# Editing a nanobody against a DinB family protein from Acidobacteriota

Target sequence: MAADYFVCRLSAEILAAVGDRYSSAMNKTLRRLDSIHSKLVDTITPIEDSLFSRSPADEEWSIAEIVHHLYLVEERVIKELETELAKPPRSISFLRKFIPTSIVASRLLRVKAPKGVNPLNPPARAEIIANYAAVRLRLKELCSTHGGNRLKKVIFKHPFLGQIDGTATISFIGYHELRHYKQIREVIKKLGM

Starting nanobody, numbered sequentially along the chain: QVQLQESGGGLVQAGGSLRLSCAASGRGSRNANMGWFRQAPGKEREFVAAVSWAGGSTYNADSVKGRFTISRDNAKNTVSLQMNSLKPEDTAVYYCAADYGFFMREEDFAYWGQGTQVTVSS

Modelled complex:
Amino acid sequence: MAADYFVCRLSAEILAAVGDRYSSAMNKTLRRLDSIHSKLVDTITPIEDSLFSRSPADEEWSIAEIVHHLYLVEERVIKELETELAKPPRSISFLRKFIPTSIVASRLLRVKAPKGVNPLNPPARAEIIANYAAVRLRLKELCSTHGGNRLKKVIFKHPFLGQIDGTATISFIGYHELRHYKQIREVIKKLGM
Amino acid sequence: QVQLQESGGGLVQAGGSLRLSCAASGRGSRNANMGWFRQAPGKEREFVAAVSWAGGSTYNADSVKGRFTISRDNAKNTVSLQMNSLKPEDTAVYYCAADYGFFMREEDFAYWGQGTQVTVSS
């Protein structure tokens, strides 16, 4: 079962989370993310530097590129959360009702950096690992500062789920990490480790 | 950089079928989510279908559900769009697109092909 399958399943989890206790649900989400992060770090820690940077094929990422990509994605999500937190709180159904098609299709906010998560030319291993750890601390600080109630009123557009809130978006970081953790294990196998 | 090359467009009668193909190349191209978008004359570009980089999850726009199937062959590094039961409303330039994001929003797709024309005659 692929991590992307969880994206569709997450729509049901988003709806159920509306009724959950906010601090309890957010803490559970953050603990799950940390569990995934720790498992991933434990898996890559013993890998030799030369293998850490080695691609199994020209069209595939090395472990260095995968971990750098995880950092870039989480950083991008934090940035988008911060941007939306500067706006008035919104609800899922209200936002979709009032957005005209031309505004949605126009790249109206121009805050997009589509190539910002491409891990081309990753930094040295020590910096990759430090960045990946530091970005998680930034996410936790953002969650602590704003709280689950406020994050539920941040809305993102998803091509298949319509609109998703900020707490579900944070859960997506975890599913994205799980898929890449599986990928890292496949790369390890391909490189004969 | 990821490079995308579409093929398979053409003229077809309503009710017919076409299969579009998109070949991907370049560093990290197997890690990119891939999708198809289309633009009819005088209309805004719209999402058609997408498939995750792992190939397990596929997504279709409501207007093409049940008629179009996206699939991915990682060994050949290609994405295909099987288009069945074609209607004149499906007439458009079809674009292959790719990105490394996890939301697969149109604004997140950074790499685009040149497009291939699909024309459905009534």
């Amino acid at each position: 079962m692929a991590a992307d399958y969880f994206v569709c399943r997450l729509s049901a989890e988003i709806l159920a989370a509306v009724g959950d206790r906010y601090s309890s649900a957010m803490n559970k989400t953050l603990r799950r993310l940390d569990s995934i992060h720790s498992k991933l770090v434990d898996t890559i820690t013993p890998i030799e530097d030369s293998l850490f940077s080695r691609s199994p094929a020209d069209e595939e990422w090395s472990i260095a590129e995968i971990v750098h990509h995880l950092y870039l994605v989480e950083e991008r999500v934090i940035k988008e959360l911060e941007t939306e937190l500067a706006k008035p709180p919104r609800s899922i159904s209200f936002l979709r009702k009032f957005i005209p098609t031309s505004i949605v299709a126009s790249r109206l906010l121009r805050v997009k950096a589509p190539k910002g998560v491409n891990p081309l030319n990753p930094p040295a291993r020590a910096e990759i690992i430090a960045n990946y750890a530091a970005v998680r601390l930034r996410l936790k600080e953002l969650c602590s500062t704003h709280g689950g109630n406020r994050l539920k009123k941040v809305i993102f557009k998803h091509p298949f789920l319509g609109q998703i809130d900020g707490t579900a978006t944070i859960s997506f970081i975890g599913y994205h990490e799980l898929r890449h953790y599986k990928q890292i294990r496949e790369v390890i196998k391909k490189l004969g480790m | 950089q990821v490079q995308l090359q579409e093929s398979g467009g053409g003229l077809v009668q309503a009710g017919g079928s076409l299969r579009l193909s998109c070949a991907a190349s370049g560093r990290g191209s197997r890690n990119a989510n891939m999708g198809w978008f289309r633009q009819a004359p005088g209309k805004e570009r719209e999402f058609v279908a997408a498939v995750s980089w792992a190939g397990g999850s596929t997504y279709n726009a409501d207007s093409v559900k049940g008629r179009f199937t996206i699939s991915r062959d990682n060994a050949k590094n290609t994405v295909s769009l099987q288009m069945n039961s074609l209607k004149p409303e499906d007439t458009a330039v079809y674009y292959c697109a790719a990105d490394y994001g996890f939301f697969m929003r149109e604004e997140d797709f950074a790499y685009w092909g040149q497009g291939t024309q699909v024309t459905v005659s009534s």

The structures are computed, not measured, so every effect on binding is a prediction.

## Phenylalanine in place of Gly55

The first design edits Gly55, a CDR2 residue with no stable contact with the target. It ranks better than the starting nanobody and becomes the reference. The new ring rests against target Tyr175, and this added aromatic packing probably outweighs the loss of binder Arg30's salt bridge to target Glu60 and binder Asn31's hydrogen bond to the target Trp61 backbone.

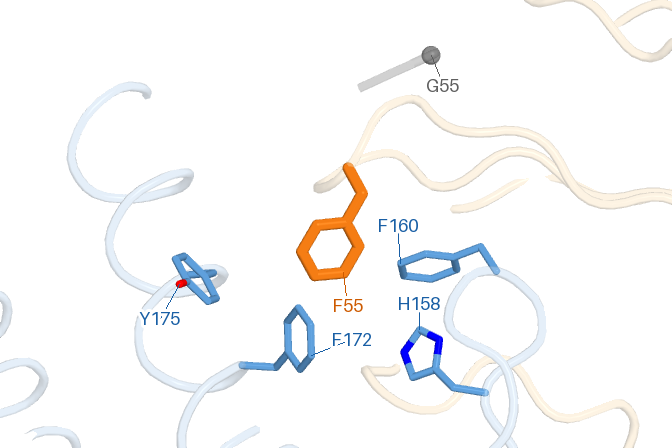
Phenylalanine in place of Gly55 near target Phe172 and Tyr175, with the old binder laid onto the new pose (old side chains gray, new orange, target blue). Throughout, dashed lines are the polar contacts of just the one model drawn; some don't hold up in repeat predictions, and the text doesn't count them.

## Alanine in place of Ser29, aspartate in place of Ser52, valine in place of Phe102 and asparagine in place of Phe109

In the reference, CDR1 Ser29 shares a backbone hydrogen bond with target Glu59, and CDR3 Phe102 lies against target Val73, Val77, Phe172 and His176. Ser52 and Phe109 have no consistent partners. The predicted effect is negative. Ala29 keeps the backbone bond, but the pose shifts and Val102 reaches only target Phe172 and His176. Reduced hydrophobic packing is a plausible cause, though no edit is isolated.

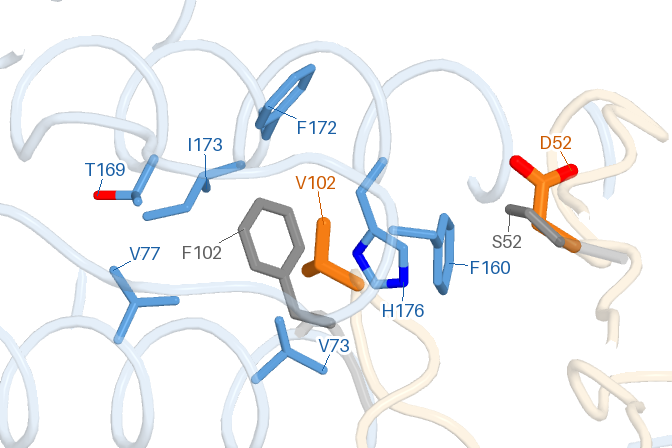
Valine in place of Phe102 and aspartate in place of Ser52, with target Val73, Val77, Phe160, Phe172 and His176.

## Threonine in place of Gly28

Gly28 of CDR1 makes a main-chain hydrogen bond with target Glu59. Giving it a branched side chain is expected to reduce affinity sharply. Thr28 hydrogen-bonds to target Trp61 and touches Leu120, but the Glu59 bond disappears. The loop may need glycine's flexibility to lie along the target backbone.

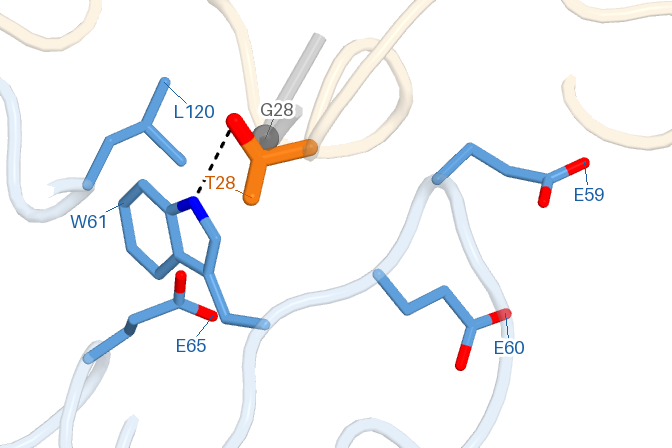
Threonine in place of Gly28, with target Glu59, Trp61 and Leu120.

## Lysine in place of Gly26, serine in place of Gly28, proline in place of Ser52 and threonine in place of Phe102

Gly26 grazes target Asp58 and Glu59, Gly28 bonds to the Glu59 backbone, Ser52 has no regular partner, and Phe102 covers the hydrophobic patch around target Phe172. This design ranks far worse. It yields no reliable binding pose, so its contacts cannot explain the result.

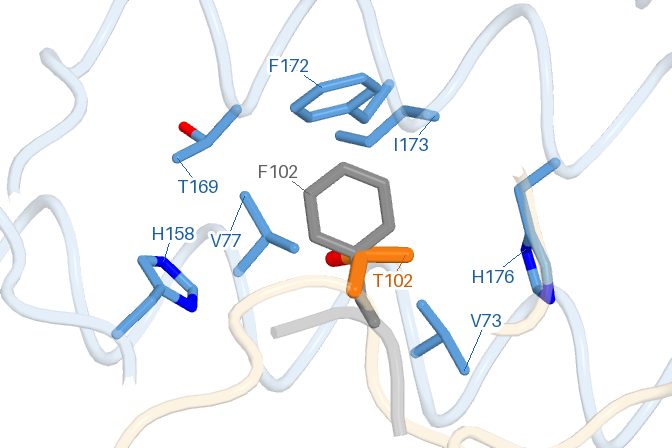
Threonine in place of Phe102, with target Val73, Val77, Phe172 and His176.

## Glycine in place of Asn31, isoleucine in place of Ser52, proline in place of Phe103 and leucine in place of Ala110

Asn31 rests on target Trp61 and hydrogen-bonds to Gln183, while binder Ser52 remains unengaged. In CDR3, Phe103 meets target Val77 and Thr169, and Ala110 meets target Lys115. The combination underperforms heavily in silico. Ile52 reaches target Phe160 and Leu110 stays on Lys115, but Gly31 loses its partners and Pro103 trades packing for a backbone hydrogen bond to target His158. Either loss could contribute.

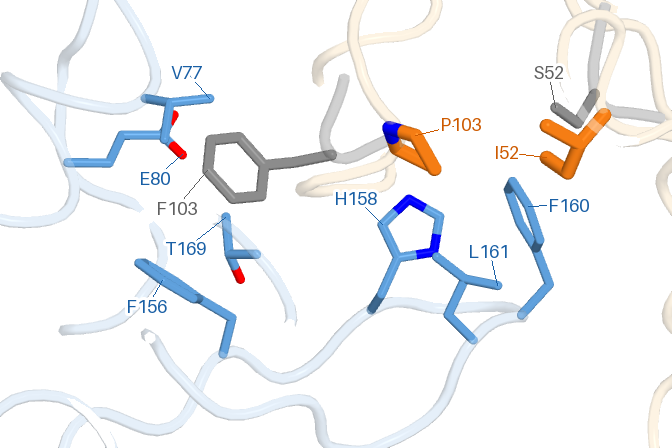
Proline in place of Phe103 and isoleucine in place of Ser52, with target Val77, His158, Phe160 and Thr169.

## Isoleucine in place of Ser29, histidine in place of Trp53, serine in place of Asp99 and aspartate in place of Glu106

Ser29 bonds to the target Glu59 backbone, and CDR2 Trp53 spreads across target Arg179, His180 and Gln183. Asp99 and Glu106 lack lasting contacts. The predicted effect is strongly negative. Ile29 disengages, and the smaller ring of His53 only brushes target Arg179 and His180. These losses are the likeliest causes, but cannot be separated.

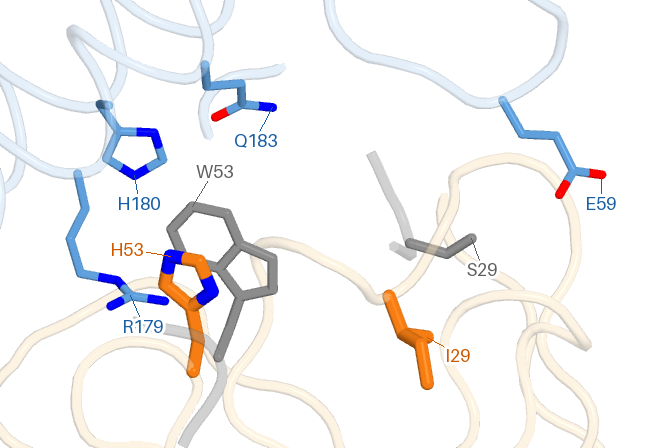
Histidine in place of Trp53 and isoleucine in place of Ser29, with target Glu59, Arg179, His180 and Gln183.

## Lysine in place of Phe102

Here the only edit is to the ring that contacts target Val73, Val77, Phe172 and His176. The design ranks far below the reference. In a shifted pose, Lys102 retains packing against target Phe172 and hydrogen-bonds to the Thr169 backbone. A flexible, charged chain is probably a poor occupant of this largely nonpolar patch.

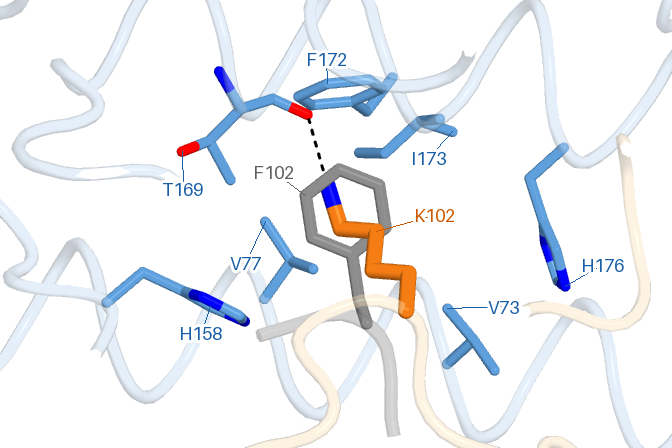
Lysine in place of Phe102, with target Val73, Val77, Thr169, Phe172 and His176.

## Serine in place of Gly28

This edit adds a small polar side chain where Gly28 bonds to the target Glu59 backbone. A large reduction in affinity is expected. Ser28 hydrogen-bonds to target Trp61 and Asn118, yet binder positions 28 and 29 both lose their backbone bonds to Glu59. As with threonine, new side-chain bonds apparently cannot make up for the disturbed loop.

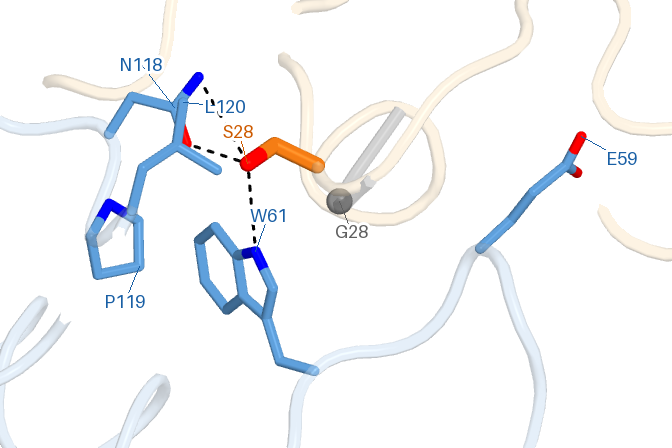
Serine in place of Gly28, with target Glu59, Trp61 and Asn118.

## Serine in place of Tyr100

Tyr100 of CDR3 sits against target Trp61 and Asn118. With serine there, the design underperforms in silico. Ser100 contacts only Trp61, and although CDR1 gains hydrogen bonds to the target backbone, the result suggests that a broad ring fills this site better.

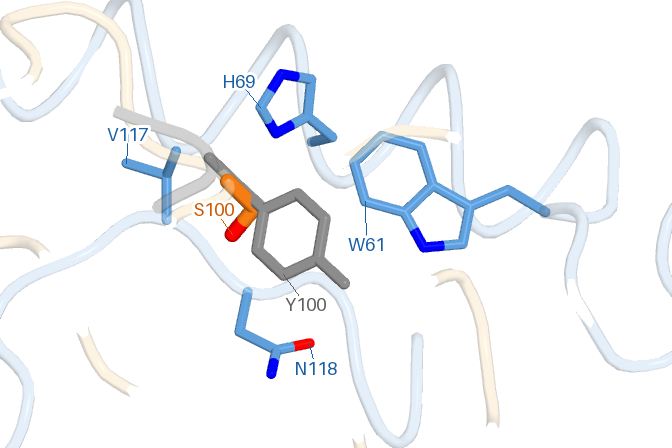
Serine in place of Tyr100, with target Trp61 and Asn118.

## Alanine in place of Arg27

CDR1 Arg27 forms a salt bridge with target Glu65 and a hydrogen bond with the Glu60 backbone. Shortening it has a negative predicted effect. Ala27 merely skims target Asp58 and Leu120. Binder Arg30 and Asn77 pick up target Glu59, but this acidic region seems to favor a long, positive side chain at position 27.

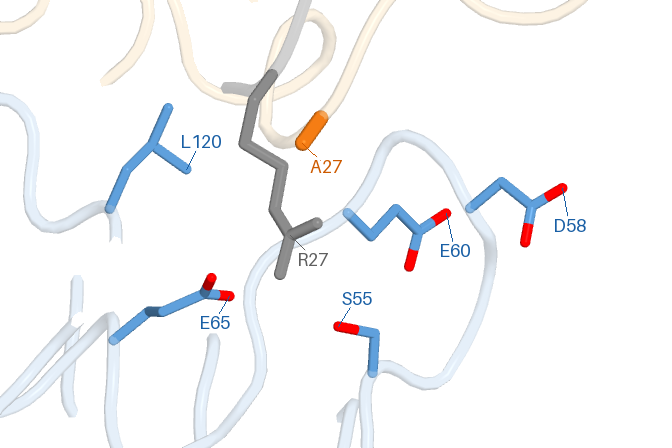
Alanine in place of Arg27, with target Asp58, Glu60, Glu65 and Leu120.

## Glycine in place of Tyr59

The binder's Tyr59, in CDR2, leans on target Phe160. The design without this ring outperforms the reference in silico and replaces it. Gly59 hardly reaches Phe160, and binder Phe102 leaves target Val73 and Val77. These lost contacts do not explain the gain, although removing bulk may let the loops settle differently.

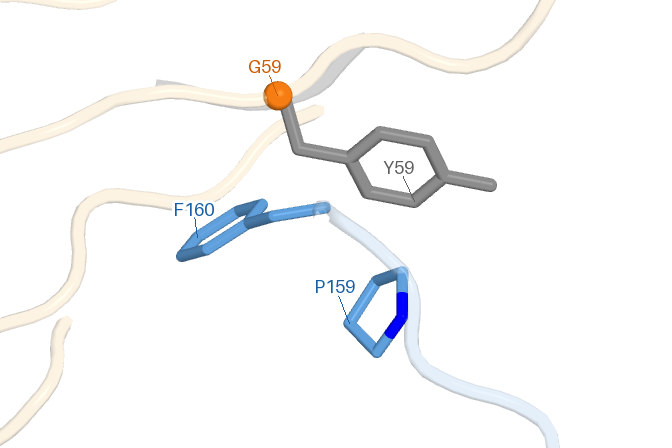
Glycine in place of Tyr59, with target Pro159 and Phe160.

## Lysine in place of Arg30, arginine in place of Ser52 and Ser57, and glutamate in place of Tyr100

Arg30 lies along target Glu59 and Glu60, with a backbone bond to the former. Ser52 now contacts target Phe160, which Ser57 just grazes, and Tyr100 covers target Trp61, Val117 and Asn118. The design ranks much worse, and no pose is predicted with confidence. Placing charges beside nonpolar surfaces may be costly, but the cause remains unresolved.

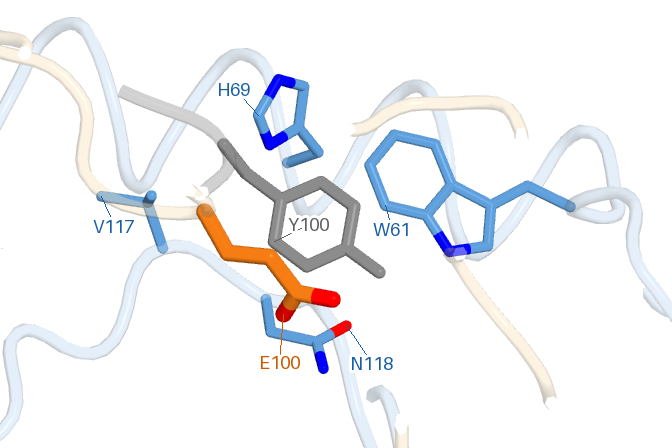
Glutamate in place of Tyr100 near target Trp61, Val117 and Asn118, with the variant laid onto the earlier design's pose.

## Glycine in place of Phe55

This edit restores the starting residue where Phe55 now contacts target Phe172 and Tyr175. It is expected to reduce affinity. Gly55 has no stable partner, while the CDR1 bonds lost in the first design return. The reversal supports the inference that the aromatic packing is worth more than those polar contacts.

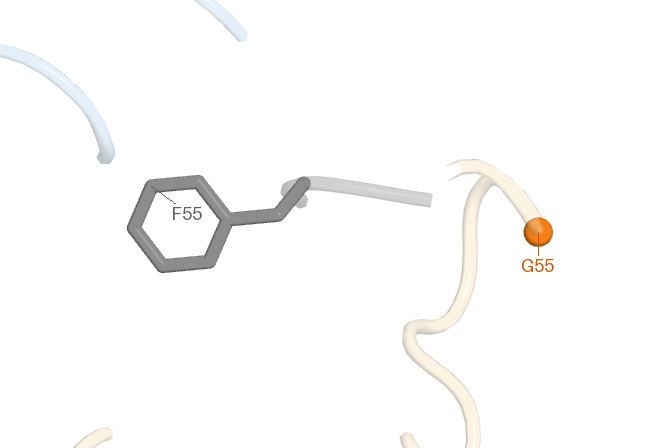
Glycine in place of Phe55, with the old binder laid onto the new pose and no target residue close enough to draw.

## Alanine in place of Tyr100

A methyl group replaces the ring that spans target Trp61, Val117 and Asn118. The predicted effect is negative. Ala100 keeps just a faint contact with Val117, and binder Phe103 leaves target Thr169. Since both serine and alanine rank below tyrosine, size probably matters more here than a hydroxyl group.

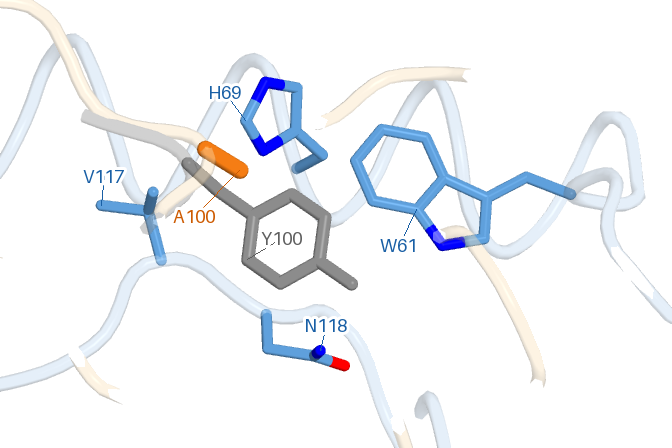
Alanine in place of Tyr100, with target Trp61, Val117 and Asn118.

## Tryptophan in place of Arg30

Arg30 contacts target Glu59 and Glu60 and bonds to the Glu59 backbone. The ranking is essentially unchanged by the edit, and the reference stays. Trp30 rests on Glu60 alone, while binder Gly26 and Arg27 gain hydrogen bonds to target Glu59, Ser55 and Asp58, which may compensate.

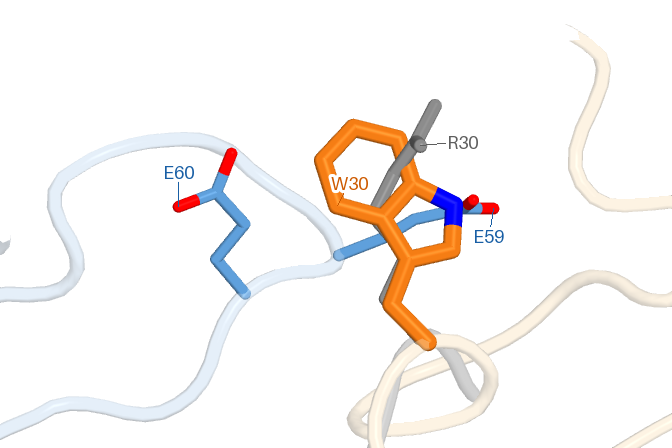
Tryptophan in place of Arg30, with target Glu59 and Glu60.

## Methionine in place of Ser52, leucine in place of Ala54, tryptophan in place of Tyr100 and aspartate in place of Ala110

Ser52 contacts target Phe160, and Tyr100 covers target Trp61, Val117 and Asn118. Ala54 only brushes target His176 and Arg179, as Ala110 does Lys115. Together the edits are expected to enhance affinity, and all are carried into the new reference.

Met52 and Trp100 keep their predecessors' partners, and Asp110 sits loosely beside target Gly116 and Val117. Leu54 nestles against target Phe172, Tyr175, His176 and Arg179, and both it and binder Trp53 make backbone hydrogen bonds to Arg179. Fuller coverage of this helix could explain the gain, despite some packing lost elsewhere, but no edit can be credited alone.

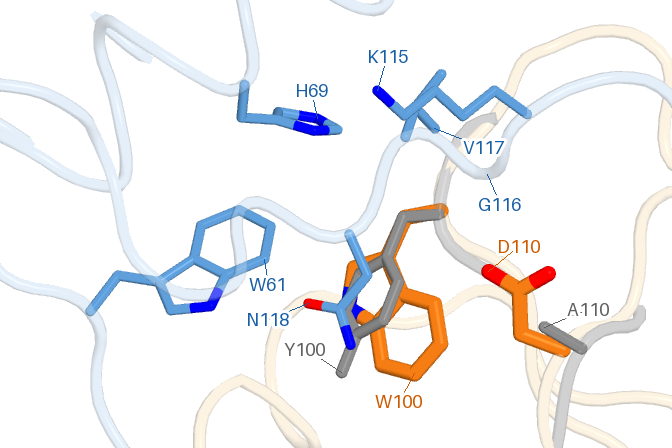
Tryptophan in place of Tyr100 and aspartate in place of Ala110, with target Trp61, Lys115, Gly116, Val117 and Asn118.

## Tyrosine in place of Trp53

Trp53 lies on target Arg179 and His180, with its backbone bonded to Arg179. The tyrosine design ranks worse. It keeps the same contacts, so these do not explain the drop; the larger indole ring may simply cover the surface more fully.

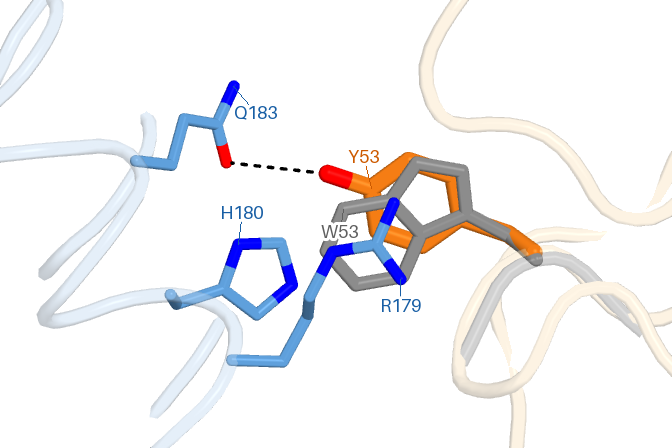
Tyrosine in place of Trp53, with target Arg179, His180 and Gln183.

## Threonine in place of Ser29, proline in place of Leu54, glycine in place of Ser57 and tyrosine in place of Phe102

Ser29 and Ser57 lightly touch target Glu59 and Phe160, respectively, and Leu54 spans the helix from target Phe172 to Arg179. Phe102 now sits among target His158, Leu161, Ile164, Thr169 and Phe172. In silico, the design underperforms by a wide margin. Tyr102 keeps most of that packing, but Pro54 contacts only Arg179, and the backbone bonds from binder positions 53 and 54 vanish. Proline's rigid backbone is a plausible cause, though burying the tyrosine hydroxyl may also contribute.

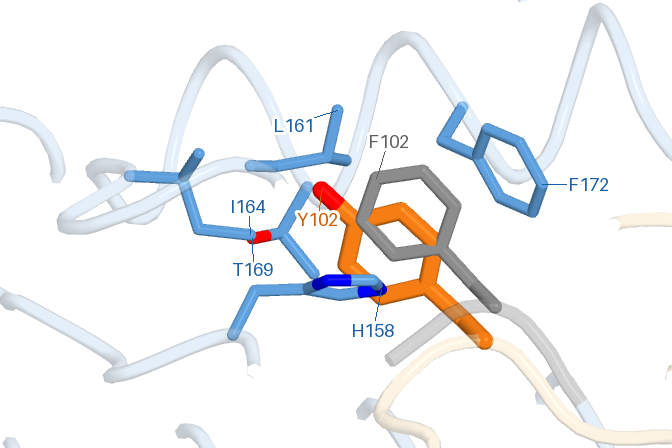
Tyrosine in place of Phe102, with target His158, Leu161, Ile164, Thr169 and Phe172.

## The resulting nanobody

The best design carries Met52, Leu54, Phe55, Gly59, Trp100 and Asp110. It ranks far better than the starting nanobody, and its interface is predicted with confidence.

Final sequence: QVQLQESGGGLVQAGGSLRLSCAASGRGSRNANMGWFRQAPGKEREFVAAVMWLFGSTGNADSVKGRFTISRDNAKNTVSLQMNSLKPEDTAVYYCAADWGFFMREEDFDYWGQGTQVTVSS

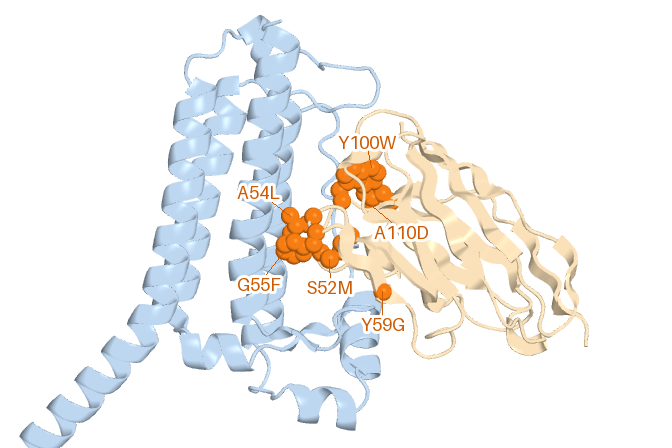
The final complex, with the target pale blue, the binder pale orange and side chains that differ from the start as orange spheres.

## What the predictions favor for this target

Along the target helix from Phe172 to His180, the predictions favor large nonpolar binder residues: tryptophan at 53, phenylalanine at 55 and, on evidence from combined edits only, leucine at 54. They favor phenylalanine at binder position 102, among target Leu161, Ile164 and Phe172, and a large aromatic ring at 100, against target Trp61, Val117 and Asn118. Near target Phe160, glycine is preferred to tyrosine at binder position 59.

At the target's acidic stretch, they favor arginine at binder position 27 to pair with Glu65, and glycine at 28 to keep the backbone bond with Glu59. Binder position 30 is more tolerant. The final model also pairs binder Arg105 with target Glu80 and binder Asp108 with target Arg76, although neither is tested by an edit.

The predictions argue against adding a side chain at binder position 28, putting a charge at 102, removing the charge at 27, or shrinking the rings at 53, 55 and 100. New hydrogen bonds seldom appear to repay those losses.